Researcher: The chemical problem here is a mixed surface. The target is the DprA winged helix domain-containing protein from Caulobacteraceae, and the site offers a greasy helix face with acidic and basic side chains close by. A binder has to cover the nonpolar part without leaving the charges badly matched. The binder is a nanobody, with both chains numbered sequentially from their first residue.

Target sequence: MEDVLRALESFGGFREPERPFAPSPVPDTEIDAVRERVAALLSPTPVSRDELVRAAGAPASVVFAALVELTLAGRAELLPGGLVAGL

Starting nanobody: QVQLQESGGGLVQAGGSLRLSCTYSGQYGRLQGMGWFRQAPGKERETVATIYTSSGSTQYADAVKGRFTISRDNAKDTVYLEMNSLKPEDTAVYYCASVDMDRDGNLQLNWGQGTQVTVSS

Where does the starting design sit?

Modeller: Mostly on the helix carrying the target's Ala65, Val68, Glu69 and Leu72. In CDR2, the binder's Tyr52 lies against Val68, Glu69 and Leu72, and Thr50 against Leu72. In CDR3, Val99 covers Val68, Thr71 and Leu72, Leu107 reaches Leu67, Val68 and Leu78, and Met101 meets Phe64. Framework Thr47 hydrogen-bonds to the backbone of Leu72 and Ala73. Every structure and every outcome we discuss is a model's prediction; none is a laboratory measurement.

Researcher: The starting design is the reference, then. Trial 1 is Ser57→Arg, in CDR2. Does it turn this nanobody into a better or a worse binder?

Modeller: Ser57 is a small polar residue that only grazes the target's Asp28. With arginine there, the prediction is a much better binder, and the mutation is carried forward. Arg57 forms salt bridges with Asp28, Asp32 and Glu69 and also rests against Ile31, while the binding pose shifts. The likely reason is charge: a positive side chain now faces three acidic ones, which seems to outweigh having the target's Arg35 nearby.

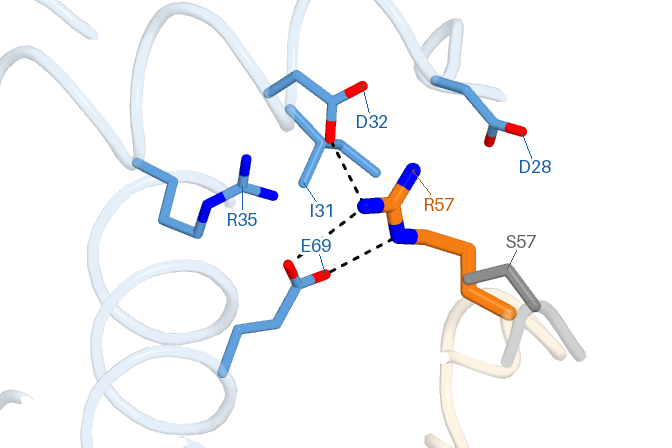
Close-up of Ser57→Arg with the target's Asp28, Ile31, Asp32, Arg35 and Glu69; the old side chain is gray, the new one orange and the target's residues blue. Throughout, dashed lines are the polar contacts of just the one model drawn; the text counts only contacts that most of the models share.

Researcher: Trial 2 combines Met34→Gln + Tyr52→Trp + Arg57→Ser. Met34, in CDR1, touches Leu72 lightly; Tyr52 and Arg57 have the contacts you describe. How is binding affected?

Modeller: Negatively, and by a large margin in the prediction. The reference stays as it is, with Arg57. The model doesn't settle on a reliable placement for this variant, so there are no new contacts to interpret. Losing Arg57's positive charge probably contributes, since that removes its salt bridges, but the trial can't divide the blame among the three mutations.

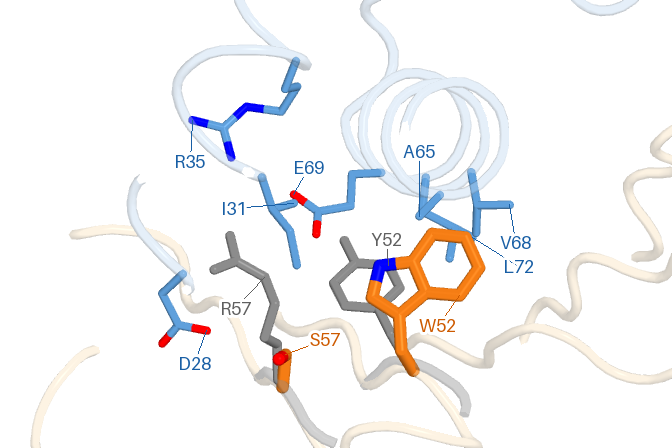
Close-up of Tyr52→Trp + Arg57→Ser, with the variant laid onto the reference's pose, beside the target's Asp28, Ile31, Arg35, Ala65, Val68, Glu69 and Leu72.

Researcher: Trial 3 is Gly33→Ala + Leu107→Phe + Leu109→Phe. Does it give better affinity than the reference has?

Modeller: Gly33, in CDR1, lightly meets Val68 and Leu72. Leu107 covers Leu67, Val68 and Leu78, and Leu109 lies against Thr71. The prediction is much poorer affinity, so the reference doesn't change. Again the modelled placement is too uncertain to read. All three replacements are larger than the originals, so crowding is a reasonable inference, though which residue causes it remains open.

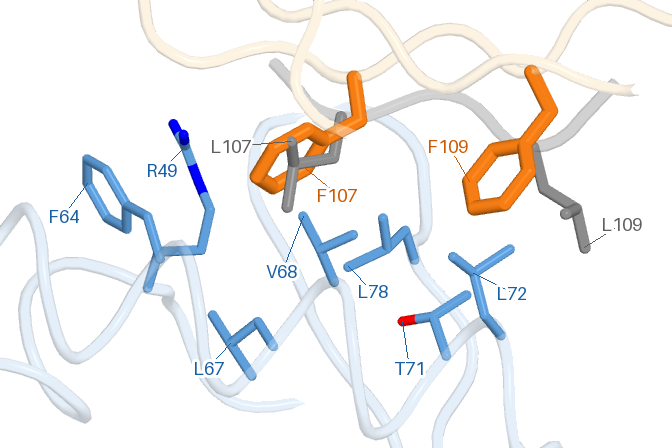
Close-up of Leu107→Phe + Leu109→Phe with the target's Arg49, Phe64, Leu67, Val68, Thr71, Leu72 and Leu78.

Researcher: Trial 4 takes Thr50→Ile + Ser55→Gln + Gly105→Gln. What is your best estimate: does binding strengthen, weaken or hold?

Modeller: Thr50 covers Leu72, Ser55 just reaches Ile31, and the backbone of Gly105 hydrogen-bonds to the target's Arg49. By this estimate binding weakens greatly, and the reference stays. Yet Ile50 keeps Leu72 and adds Ala73, while Gln105 keeps the backbone hydrogen bond and adds Phe64. Gln55 finds no lasting contact, and elsewhere the binder's Gln59 loses a hydrogen bond to Glu69. That loss may matter, but the contacts don't account for so large a drop.

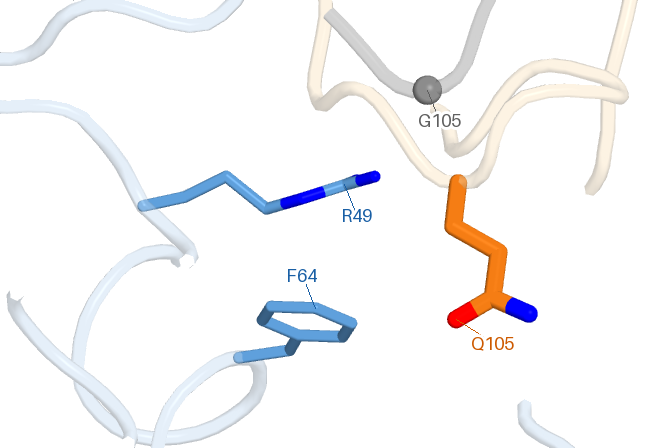
Close-up of Gly105→Gln with the target's Arg49 and Phe64.

Researcher: Trial 5 is Tyr28→Gly + Gly29→Phe + Ser54→Arg. Residues 28 and 29 are in CDR1, and 54 is in CDR2. A better binder or a worse one?

Modeller: In the reference, neither Tyr28 nor Gly29 holds a lasting target contact, and Ser54 only brushes Ala22. The prediction is neither better nor worse: the variant stays comparable, and the reference is kept. The pose shifts, but none of the three new residues gains a lasting contact. The simplest inference is that these side chains have little to do with the interface, so even large changes in size and charge pass almost unnoticed as a set.

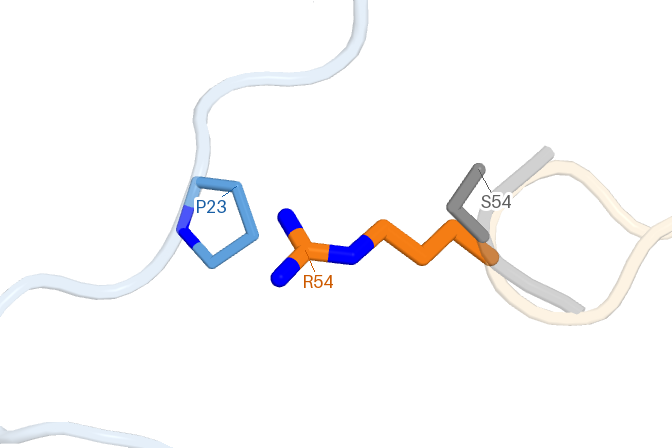
Close-up of Ser54→Arg, with the old binder laid onto the new pose, beside the target's Pro23.

Researcher: Trial 6 returns to position 52 with a single mutation, Tyr52→Met. Tyr52 sits over Val68, Glu69 and Leu72. How is predicted binding affected?

Modeller: Positively. The predicted gain is plain, and Met52 joins Arg57 in the reference. The pose shifts, and Met52 now covers Ala65, Val68 and Glu69, giving up Leu72. A plausible reason is that methionine, nonpolar and without a bulky ring, suits this mostly greasy stretch of helix better than tyrosine does.

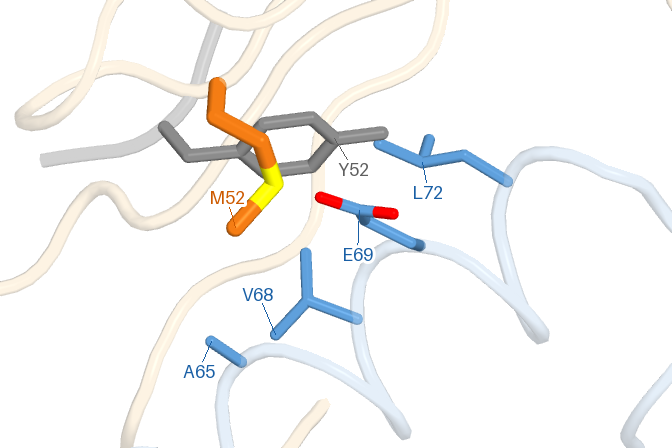
Close-up of Tyr52→Met with the target's Ala65, Val68, Glu69 and Leu72.

Researcher: Trial 7 is Gly33→Ile + Ser54→Val + Asp104→Gly. Does this have better affinity than the new reference?

Modeller: Gly33 still lightly touches Val68 and Leu72, Ser54 grazes Phe21 and Ala22, and the backbone of Asp104 hydrogen-bonds to Arg49. The prediction is much poorer affinity, and the reference stays. No dependable placement emerges, so the new contacts are unknown. Isoleucine is far bulkier than glycine and could crowd the helix, but the trial doesn't isolate it.

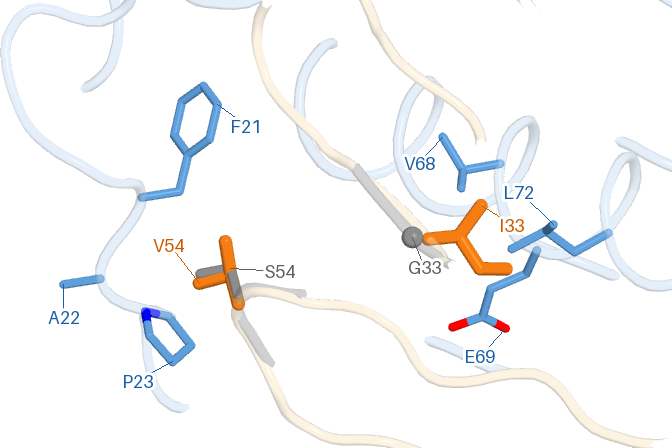
Close-up of Gly33→Ile + Ser54→Val, with the variant laid onto the reference's pose, beside the target's Phe21, Ala22, Pro23, Val68, Glu69 and Leu72.

Researcher: Trial 8 is Gln32→Phe, in CDR1. Gln32 lies against Val68. Would you estimate that it strengthens, weakens or preserves binding?

Modeller: It weakens binding, by this estimate, and plainly so. The reference keeps Gln32. Phe32 still covers Val68 and even adds Phe64, with a shift in the pose. On paper that is more nonpolar contact, so the contacts don't explain the loss. Added greasy surface isn't automatically a gain.

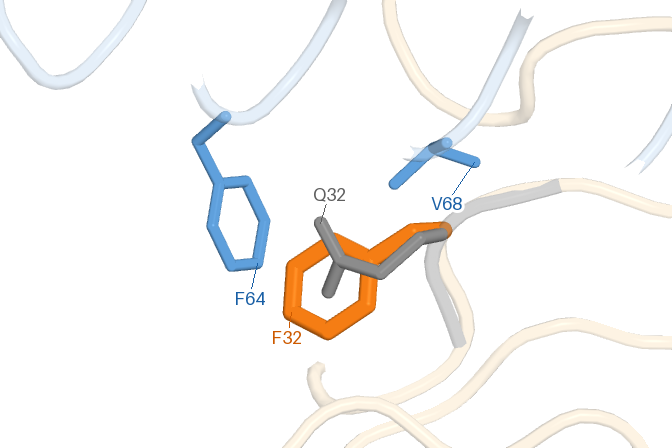
Close-up of Gln32→Phe, with the old binder laid onto the new pose, beside the target's Phe64 and Val68.

Researcher: Trial 9 combines Met52→Trp + Ser54→Met + Asn106→Tyr. Does that make a better or a worse binder?

Modeller: Met52 covers Ala65, Val68 and Glu69; Ser54 grazes Phe21 and Ala22; Asn106, in CDR3, lightly touches Arg49 and Gly82. The prediction is a much worse binder, so the reference stands. The model can't place the variant with any assurance. All three side chains grow, which makes poor fit a fair suspicion, but no single mutation can be held responsible.

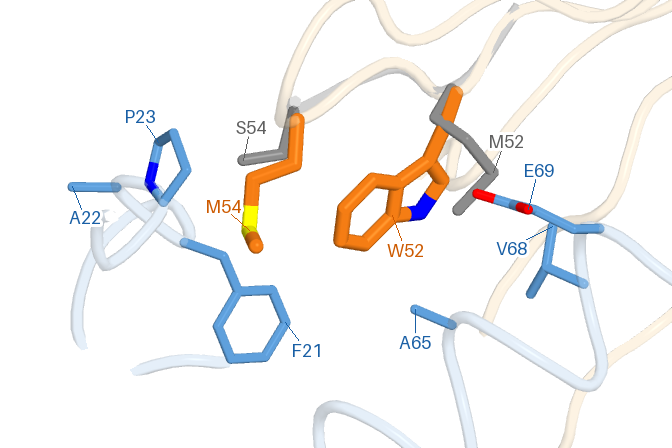
Close-up of Met52→Trp + Ser54→Met, with the variant laid onto the reference's pose, beside the target's Phe21, Ala22, Pro23, Ala65, Val68 and Glu69.

Researcher: Trial 10 takes position 106 alone: Asn106→Asp. Asparagine has only those light contacts with Arg49 and Gly82. How is binding affected?

Modeller: It isn't, really; the prediction is about equal binding, and Asn106 stays in the reference. Asp106 does form a salt bridge with Arg49, as its negative charge would suggest. That the outcome hardly moves suggests this one charge pair adds little by itself.

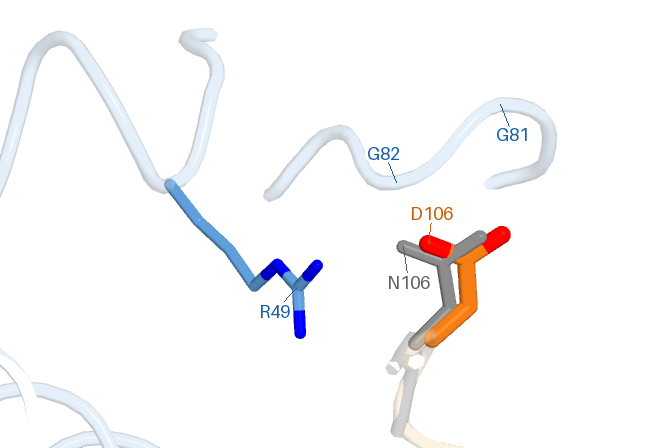
Close-up of Asn106→Asp with the target's Arg49, Gly81 and Gly82.

Researcher: Trial 11 is Met52→Arg. Glu69 is within reach of that position. Does arginine give better affinity than methionine?

Modeller: No, the predicted affinity is poorer, by a plain margin, and Met52 remains. The pose shifts, but Arg52 still covers Ala65, Val68 and Glu69, and it gains a salt bridge with Glu69. The likely trouble is polarity: a charged side chain lies against nonpolar Ala65 and Val68, and the salt bridge doesn't seem to repay that cost.

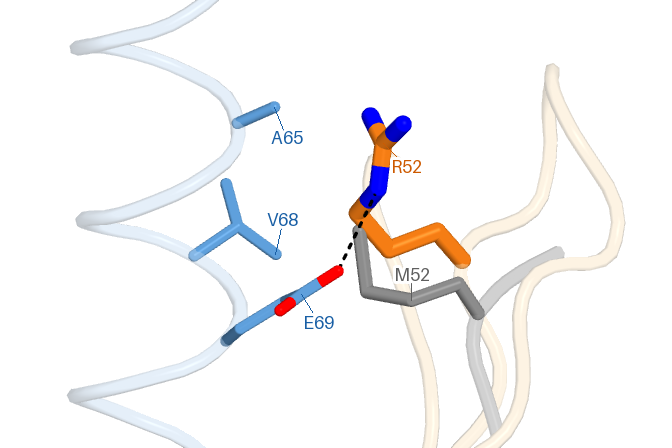
Close-up of Met52→Arg with the target's Ala65, Val68 and Glu69.

Researcher: Trial 12 is Asp104→His, in CDR3. The backbone of Asp104 hydrogen-bonds to Arg49. Does binding strengthen, weaken or hold?

Modeller: It holds, by this estimate, and the reference is unchanged. His104 has no lasting target contact, so even the hydrogen bond to Arg49 is gone. My inference is that this bond contributes little to the predicted binding.

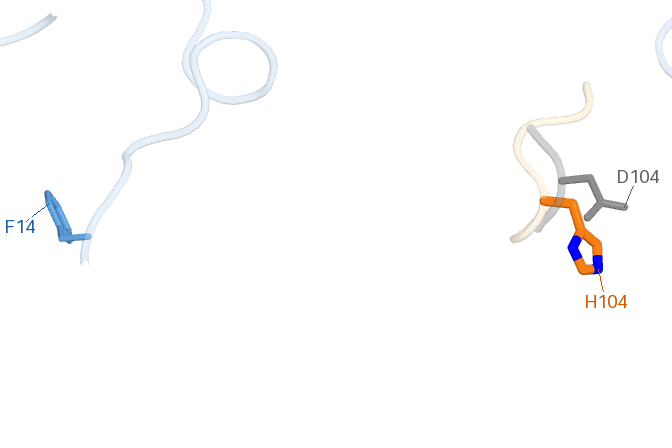
Close-up of Asp104→His with the target's Phe14.

Researcher: Trial 13 is Arg30→Ile + Met101→Trp + Asn106→Asp. Arg30, in CDR1, has no lasting target contact; Met101 meets Phe64; Asn106 is as before. A better or a worse binder?

Modeller: A better binder, by a plain margin in the prediction, and all three mutations enter the reference. Trp101 covers both Arg49 and Phe64, Asp106 forms its salt bridge with Arg49, and Ile30 still touches nothing lastingly. Tryptophan's broad aromatic surface is a likely contributor beside Phe64. Asn106→Asp alone leaves binding about equal in trial 10, so it doesn't explain the gain by itself, but the trial can't separate Trp101, Ile30 and any joint effect.

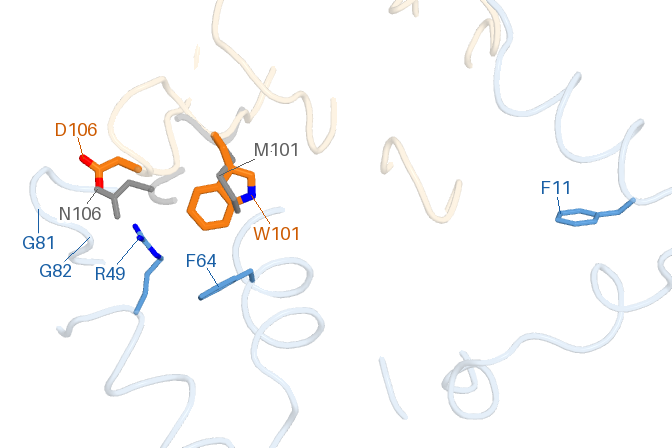
Close-up of Met101→Trp + Asn106→Asp with the target's Phe11, Arg49, Phe64, Gly81 and Gly82.

Researcher: Trial 14 is Gly33→Ser + Met52→Leu + Asp106→Leu. Gly33 lightly meets Val68 and Leu72, Met52 covers Ala65, Val68 and Glu69, and Asp106 pairs with Arg49. How is binding affected?

Modeller: Negatively, with a large predicted loss; the reference stays. There is no trustworthy placement to inspect. Leucine at 106 can't keep the salt bridge with Arg49, but whether that, the serine or the change at 52 matters most is unresolved.

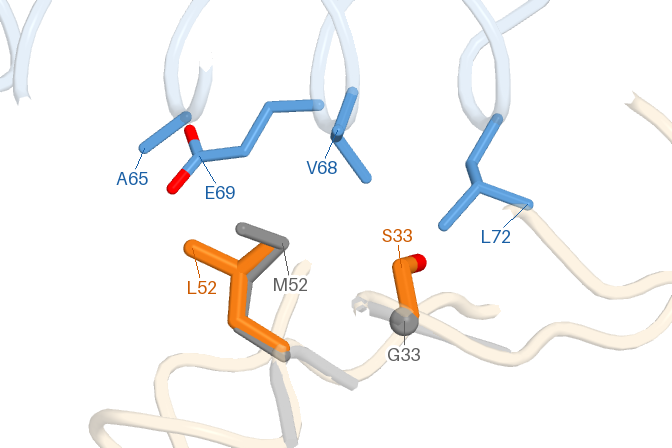
Close-up of Gly33→Ser + Met52→Leu, with the variant laid onto the reference's pose, beside the target's Ala65, Val68, Glu69 and Leu72.

Researcher: Position 33 keeps appearing in combinations. Trial 15 tests it alone: Gly33→Thr. Does it improve affinity over the reference?

Modeller: No, the predicted affinity is much poorer, and Gly33 stays. Thr33 makes fuller contact with Val68 and Leu72, but the pose shifts. Thr47 loses its hydrogen bond to the backbone of Ala73 and its contact with that residue, and Met52 loses Val68. Arg57 gains a hydrogen bond to the backbone of Asp28 and closer contact with it, which doesn't compensate. The probable reason is size: a side chain at 33 seems to push neighbouring contacts out of place.

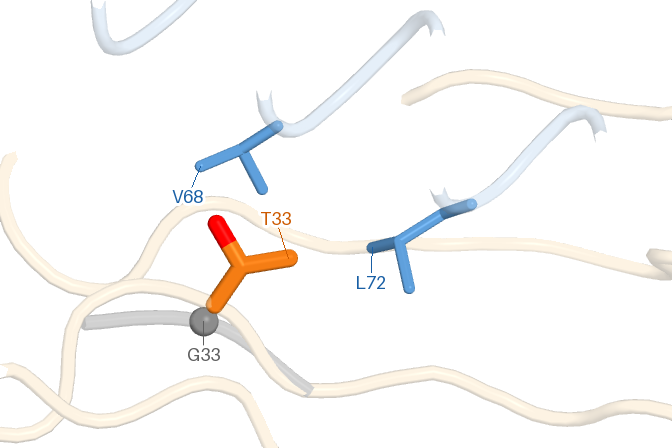
Close-up of Gly33→Thr, with the old binder laid onto the new pose, beside the target's Val68 and Leu72.

Researcher: Trial 16 is Val99→Leu, in CDR3. Valine covers Val68, Thr71 and Leu72, and leucine is just as greasy. Does binding strengthen, weaken or hold?

Modeller: It weakens greatly, by this estimate, so Val99 stays. Leu99 touches the same three residues, but the binder's Leu109 loses Thr71. Since polarity barely changes, the slightly larger side chain is the likelier problem, in a spot with little room to spare.

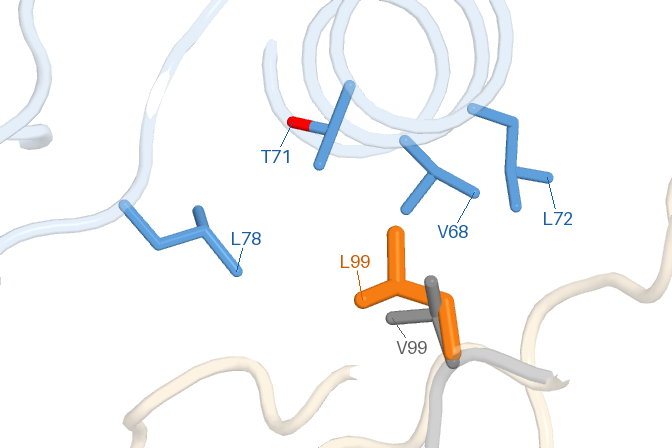
Close-up of Val99→Leu, with the old binder laid onto the new pose, beside the target's Val68, Thr71, Leu72 and Leu78.

Researcher: And trial 17, Val99→Lys, at the same position? Is that a better or a worse binder?

Modeller: A much worse binder, in the prediction, and the reference is unchanged. The model finds no reliable placement. Lysine is both longer than valine and charged, so it probably suits neither the space nor the nonpolar surroundings.

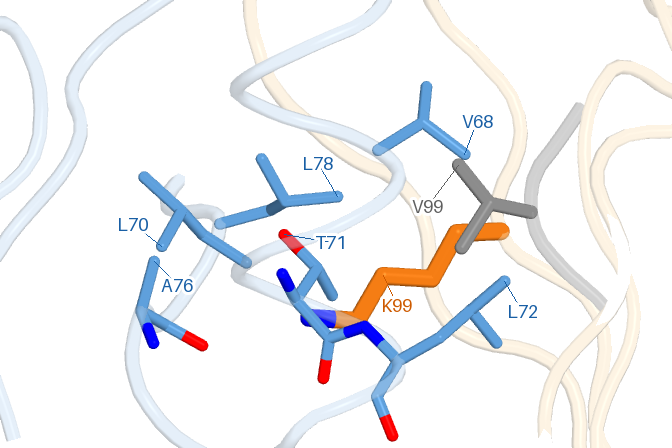
Close-up of Val99→Lys, with the variant laid onto the reference's pose, beside the target's Val68, Leu70, Thr71, Leu72, Ala76 and Leu78.

Researcher: Which design is the best overall, then?

Modeller: The one from trial 13. It carries Arg30→Ile, Tyr52→Met, Ser57→Arg, Met101→Trp and Asn106→Asp, and it is predicted to bind far better than the starting nanobody.

Final nanobody: QVQLQESGGGLVQAGGSLRLSCTYSGQYGILQGMGWFRQAPGKERETVATIMTSSGRTQYADAVKGRFTISRDNAKDTVYLEMNSLKPEDTAVYYCASVDWDRDGDLQLNWGQGTQVTVSS

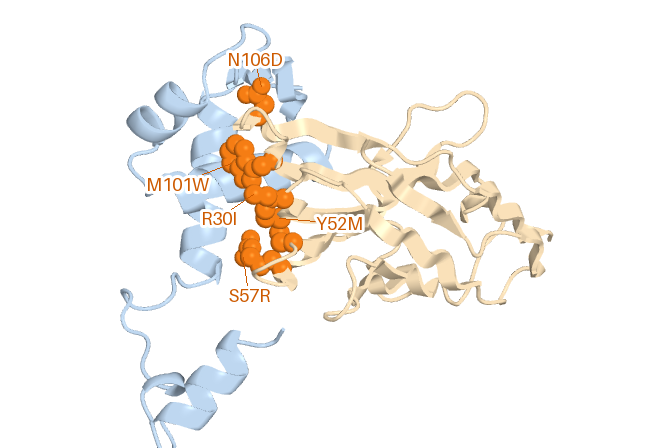
The whole final complex, with the target pale blue, the binder pale orange and the side chains that differ from the start shown as orange spheres.

Researcher: So what does this target want from a binder?

Modeller: The predictions favor a compact, nonpolar centre with charges placed at its edges. At 99, keep valine: both leucine and lysine fare much worse. At 33, keep glycine: threonine alone is very costly, and every combination that fills this position also fails. At 52, methionine beats tyrosine and arginine; tryptophan and leucine appear only in failing combinations, so their own effects are unknown.

At 57, the predictions favor a positive side chain facing Asp28, Asp32 and Glu69. This is the largest gain credited to a single mutation. At 101, a broad aromatic residue near Phe64 and Arg49 looks promising, though its benefit isn't isolated. Aspartate at 106 can pair with Arg49, but alone it is roughly neutral.

At 32, glutamine is preferred to phenylalanine. Thr47, Thr50, Leu107 and Leu109 also support the modelled interface; the first is never mutated, and the others change only in failing combinations, so caution is sensible there. Position 104 tolerates histidine.

What to avoid is bulk or charge pressed into the tight nonpolar centre, and counting contacts as though each were a gain. Phe32, Arg52 and Thr33 all keep or add contacts, yet each is predicted to bind less well.